# Reading a minibinder interface, one mutation at a time

The target is UPF0235 protein UR78_C0002G0031, or possibly one domain of it: MRIYIKVIPRSSKNEIVKISEGEYKVKLTAPPADGEANKMLIEILAKHFDVSKSLVSIIGGKSTRKKLVEILK

The starting design is a helical minibinder of 87 residues: SMEEAMARVKEILAGGGTNPEPSFEMNQLLMGAIKEDPANIEKVKELKNELMEQYKGKPKVKDFTEQVLDDVIESAEDDLAAALANQ

Predicted structure:
Amino acid sequence: MRIYIKVIPRSSKNEIVKISEGEYKVKLTAPPADGEANKMLIEILAKHFDVSKSLVSIIGGKSTRKKLVEILK
Amino acid sequence: SMEEAMARVKEILAGGGTNPEPSFEMNQLLMGAIKEDPANIEKVKELKNELMEQYKGKPKVKDFTEQVLDDVIESAEDDLAAALANQ
């Protein structure tokens, strides 16, 4: 399945909120523009959807706050 | 190019797309053009002013357009500030 993510960087805690079907807002403690934020995002999504991290891929927007993510089940 | 990105954004909005796929495409097009030349941030602001007037009679499209373009401008200015801090 494919979902759209809006990343809110430099937050006080990591948090995920469903906005609508296929749309999520994800607060991350990491800075927005490095691999740390993308790694945190993958870990949060894997936990939220109860899947292995290897099944979660950022397929678009790796360098932007708006991201397209694919989750294989 | 910025010219191509703006043309595509106008095409998407004319189609009435307000779901997440058109929003993502417009974001990626404009952020890409700004990455090539940060001066394009000002062109996005000009585009916003133009589209706010064009869609003043269609509040759903107007509000969607404003949200997308404001997000691009905020993100791009934040990225530029971070880049300058690393010089």

The target site comprises strand residues Y4, K6, E23, G60, K66, K67 and L68, and loop residues G61, S63, T64 and R65. Every structure and outcome here is a computational prediction, not an assay result. Each round compares one binder mutation with the running best, initially the starting design.

## D71→Q

Briefly, what does D71→Q do to predicted binding? It impairs it. The mutation removes a negative charge from helix 4, but neither version docks convincingly, so contacts cannot explain the loss.

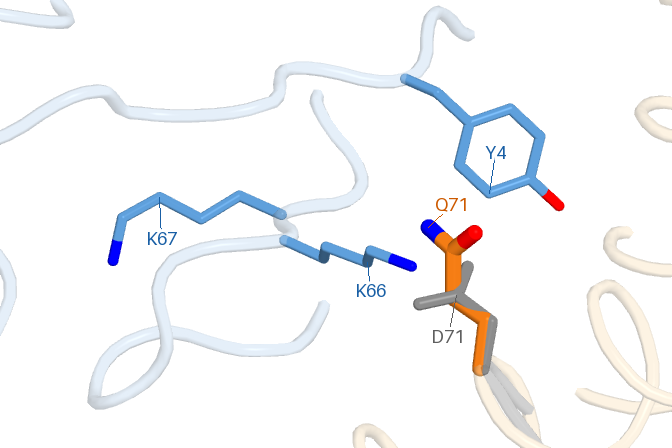
D71→Q near target Y4, K66 and K67, with the old side chain gray, the new one orange and target residues blue. Here and below, any dashes link polar atoms that lie close in one sampled model; the description keeps to bonds found in a majority of the models.

## E21→P

Does E21→P sacrifice predicted binding strength? Yes, it does. Proline restricts the backbone in helix 2, but with no reliable placement before or after, the cause stays open.

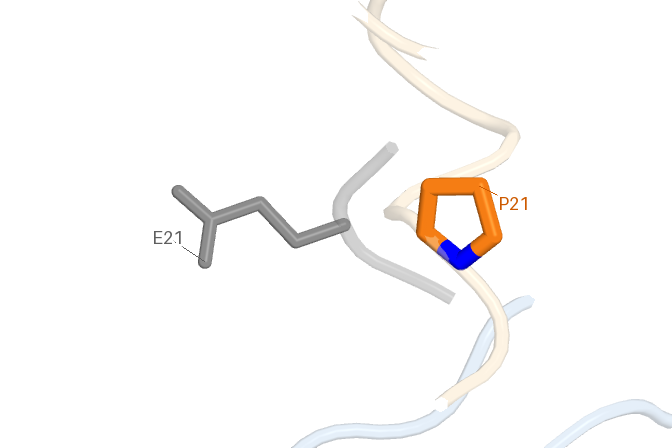
E21→P, with no target residue close enough to draw.

## D71→S

Is it true that D71→S outperforms the running best in modelled binding? No, it underperforms, and the docking remains uncertain. Two neutral replacements have now fared worse, which suggests that aspartate's charge is useful here.

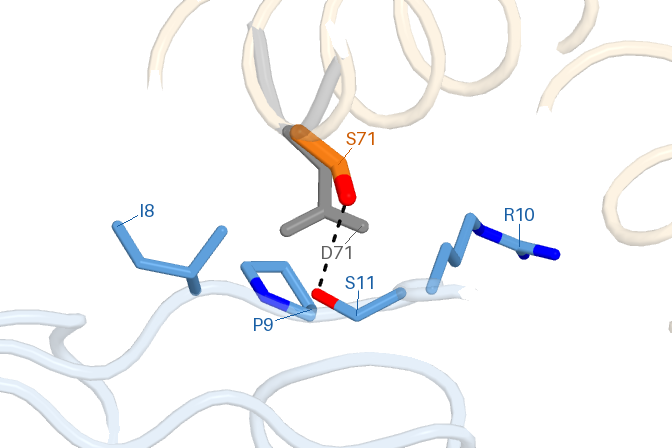
D71→S near target I8, P9, R10 and S11.

## S75→E

Is predicted binding enhanced by S75→E? Yes, greatly. The binder now settles into a credible pose, where E75 on helix 4 lies against target T64 and R65 and hydrogen bonds to the R65 backbone. Glutamate plausibly reaches a loop that serine cannot, bringing a charge that complements arginine. This variant becomes the running best.

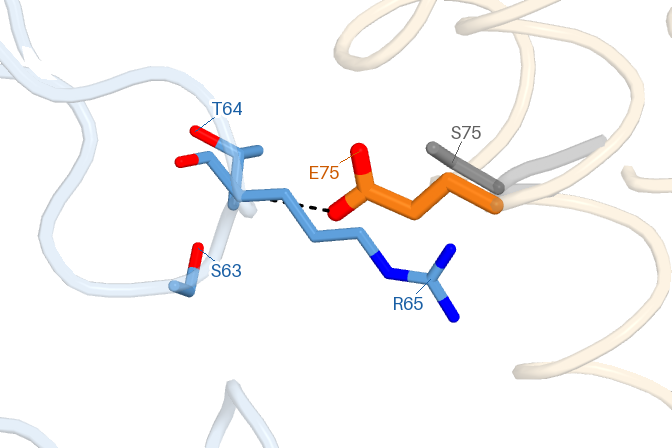
S75→E beside target S63, T64 and R65.

## F24→M

What does F24→M do to predicted binding? It impairs it severely. From helix 2, F24 nestles among target Y4, G60, G61, K66, K67 and L68, whereas the methionine variant has no dependable pose. Glycines leave room for a flat ring to approach the backbone, and a flexible chain probably fills that space poorly.

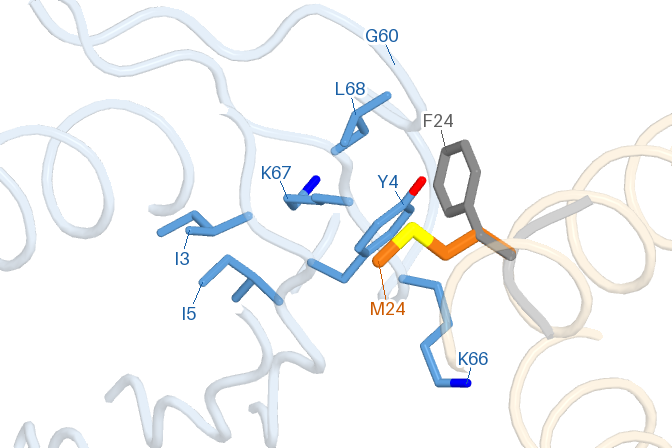
F24→M amid target I3, Y4, I5, G60, K66, K67 and L68.

## Q28→R

Does Q28→R cost the design any computed binding strength? Yes, a great deal. Q28 on helix 2 hydrogen bonds to target T64, and with arginine the docking turns uncertain. A longer, positive side chain may be unwelcome so near target K66.

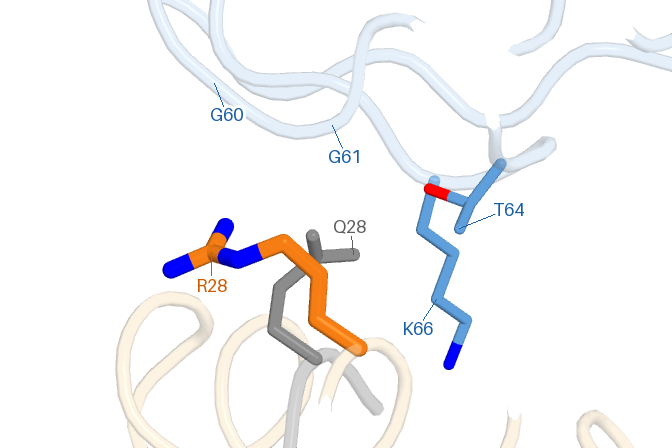
Q28→R near target G60, G61, T64 and K66.

## E21→Y

Is the E21→Y variant predicted to outperform the running best? No, it falls far short. E21 only grazes target Y4, yet tyrosine leaves the binder without a convincing pose. So faint a contact hardly explains the loss, though the bulky ring may crowd this edge of the interface.

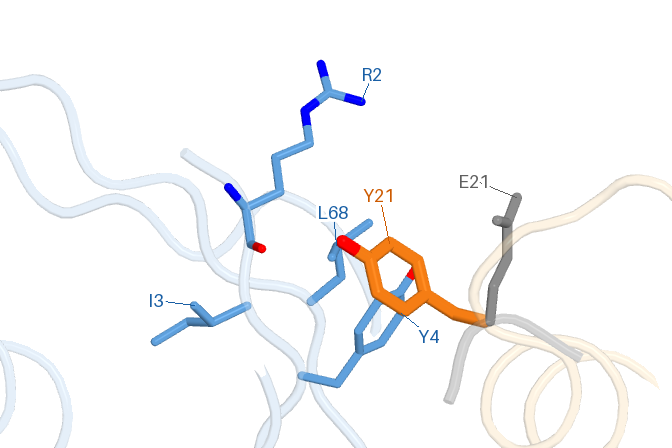
E21→Y near target R2, I3, Y4 and L68.

## P22→A

Is modelled binding enhanced by P22→A? Yes, it is. Neither residue keeps a lasting contact with the target, so the gain is presumably indirect, perhaps through the backbone geometry of helix 2. The running best now carries S75→E + P22→A.

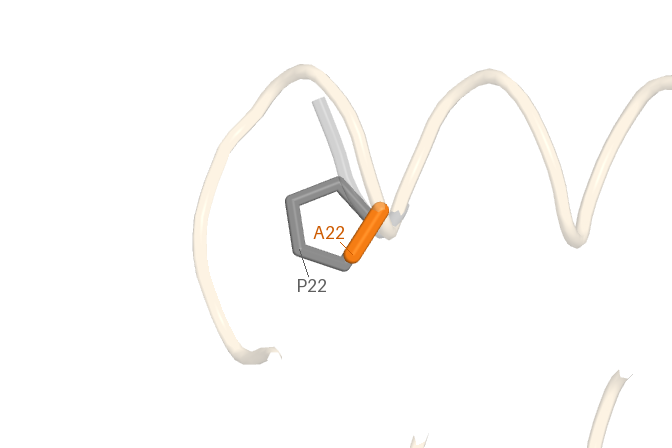
P22→A, with no target residue within drawing range.

## F24→L

In brief, how does F24→L affect predicted binding? It impairs it badly. The phenylalanine's packing, from target Y4 across the glycines to L68, gives way to an unreliable pose. Leucine and methionine are both hydrophobic, so this patch seems to need the ring's shape as well.

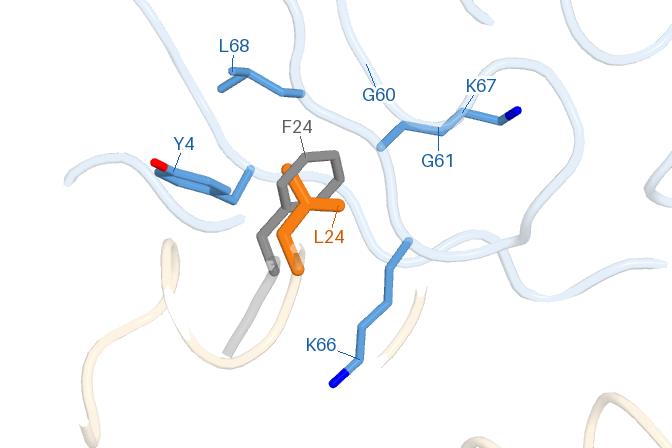
F24→L amid target Y4, G60, G61, K66, K67 and L68.

## E21→D

Does E21→D sacrifice predicted strength? No, strength is roughly preserved. Where glutamate only brushes target Y4, aspartate rests against it and forms a hydrogen bond, but binder F24 loses touch with target G61. The gain and loss may cancel, and the running best keeps E21.

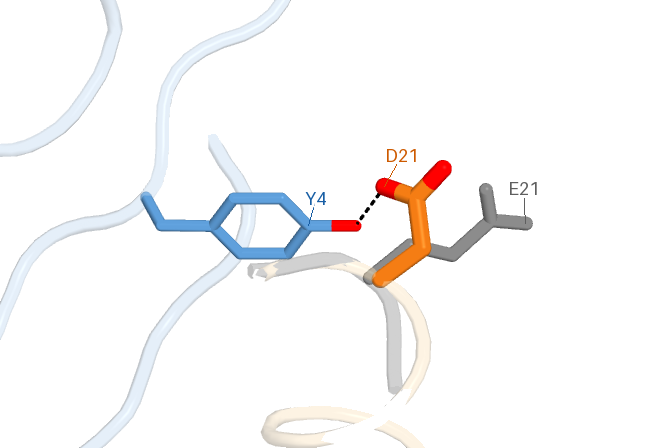
E21→D beside target Y4.

## E75→Q

Would you expect E75→Q to beat the running best? Its computed binding is weaker. Glutamine retains the packing against target T64 and R65 and the hydrogen bond to the R65 backbone, although binder K35 loses its bond to the target S63 backbone. Since the side chains are so alike in shape, the missing negative charge is a likely cause.

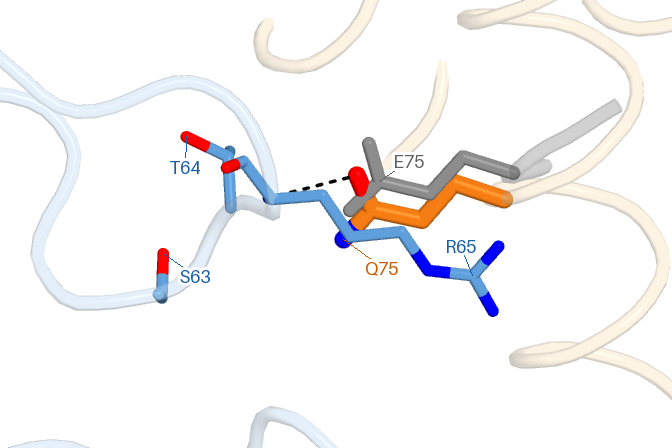
E75→Q beside target S63, T64 and R65.

## E75→M

Does E75→M enhance predicted binding? No, it diminishes it sharply. Methionine has comparable length but no carboxylate to accept the hydrogen bond from the target R65 backbone, and the binder no longer docks with any certainty. Reach alone appears insufficient.

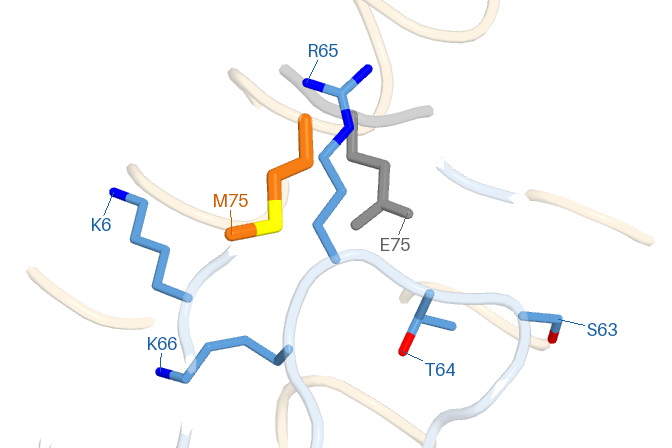
E75→M near target K6, S63, T64, R65 and K66.

## E21→L

And the effect of E21→L on modelled binding? Essentially none. Leucine skims target Y4 just as glutamate does, so charge seems unimportant at this position. The running best stands.

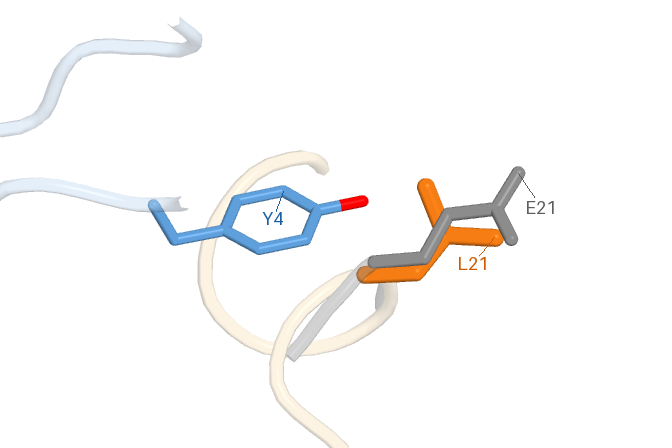
E21→L beside target Y4.

## Q28→H

Is predicted strength sacrificed by Q28→H? Yes, it is. Glutamine's hydrogen bond to target T64 disappears, and histidine finds no stable contact in its place. With arginine also faring poorly, the amide's length and bonding geometry appear to matter.

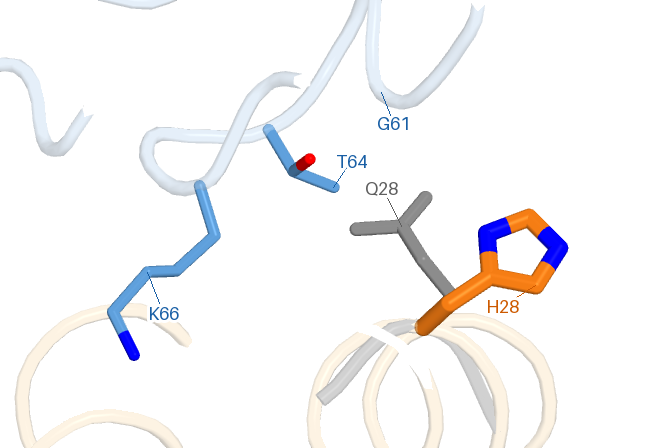
Q28→H near target G61, T64 and K66.

## E75→D

Is it fair to say that E75→D outperforms the running best? No, its predicted binding is far weaker. Aspartate still touches target R65 and forms salt bridges with it and target K6, while binder D79 also pairs with R65. However, the T64 packing and the R65 backbone bond vanish, as do binder K35's bond to the target S63 backbone and binder D71's salt bridge to K6. The shorter side chain apparently cannot hold the loop as glutamate does, and new charge pairs do not compensate.

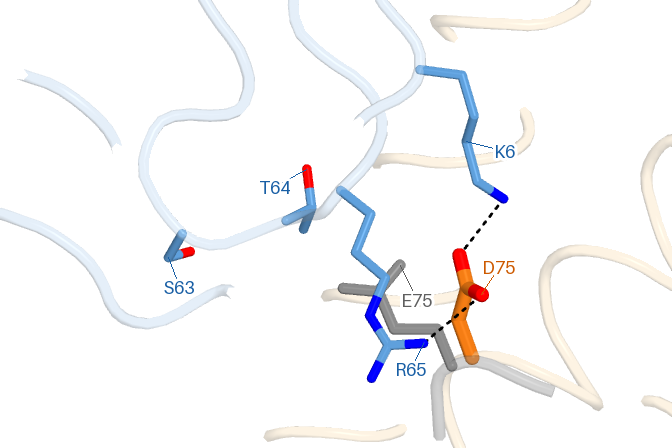
E75→D near target K6, S63, T64 and R65.

## E75→W

Is computed binding enhanced by E75→W? No, it is much diminished. Tryptophan leans on target K6 and R65, giving up T64 and the R65 backbone bond. Binder Q28 gains a hydrogen bond to the target K66 backbone and binder D79 a salt bridge to R65, but binder M31 slips off T64. The large ring seems to shift the interface into a poorer fit.

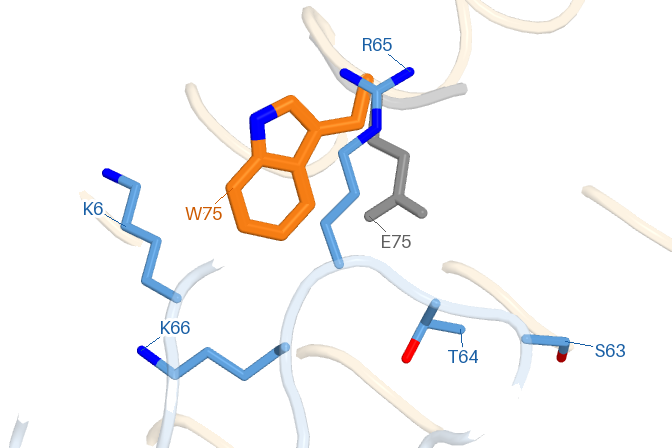
E75→W near target K6, S63, T64, R65 and K66.

## M31→A

Briefly, what becomes of predicted binding with M31→A? It weakens. M31 on helix 2 presses against target T64, which alanine scarcely reaches. The lost nonpolar packing is the likely reason.

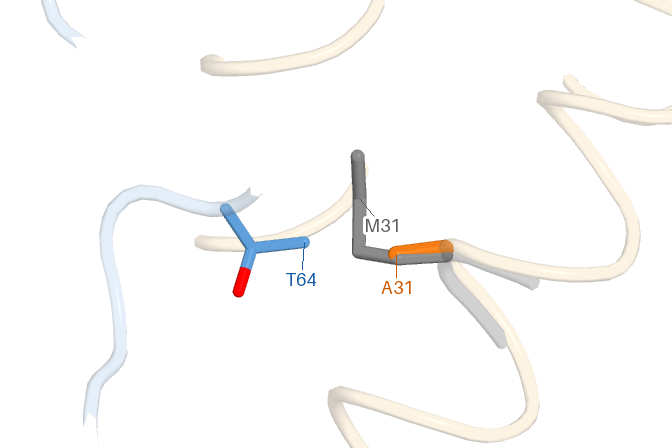
M31→A beside target T64.

## What this target favors

The best design overall carries S75→E + P22→A, with a confidently modelled interface and far better predicted binding than the start: SMEEAMARVKEILAGGGTNPEASFEMNQLLMGAIKEDPANIEKVKELKNELMEQYKGKPKVKDFTEQVLDDVIEEAEDDLAAALANQ

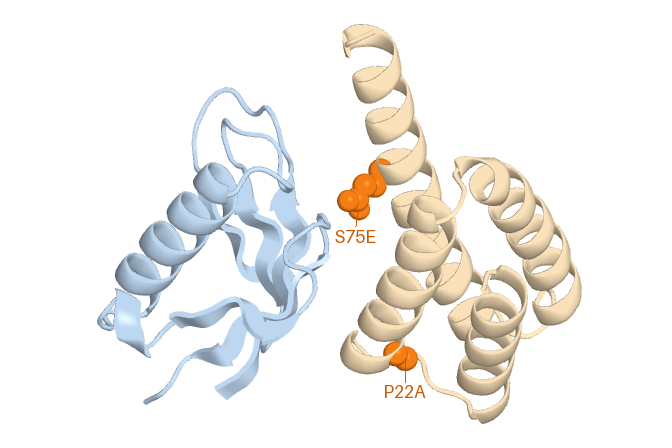
The final complex, with the target pale blue, the binder pale orange and side chains that differ from the start as orange spheres.

The predictions favor two main anchors. On helix 2, binder F24 sets an aromatic ring into the patch formed by target Y4, G60, G61 and K66 through L68. On helix 4, binder E75 combines negative charge with the reach to meet target T64 and the R65 backbone.

Around them, the models prefer glutamine at binder position 28 to hydrogen bond with target T64, and a sizable nonpolar side chain such as M31 to pack against it. Binder D71 and D78 form salt bridges with target K6 and R65, respectively. Binder P20 packs against target Y4 and E23, binder S23 and N27 meet target K66, and binder K35 bonds to target S63. Of these further contacts, only D71 is mutated, and only before a reliable pose emerges. Alanine is preferred to proline at binder position 22, while position 21 tolerates glutamate, aspartate or leucine.

The predictions argue against aliphatic substitutes for F24, shorter or uncharged replacements for E75, arginine or histidine at 28, trimming M31 to alanine, neutralizing D71, and tyrosine or proline at 21. Above all, they favor keeping the fit at both anchors over adding contacts that disturb it.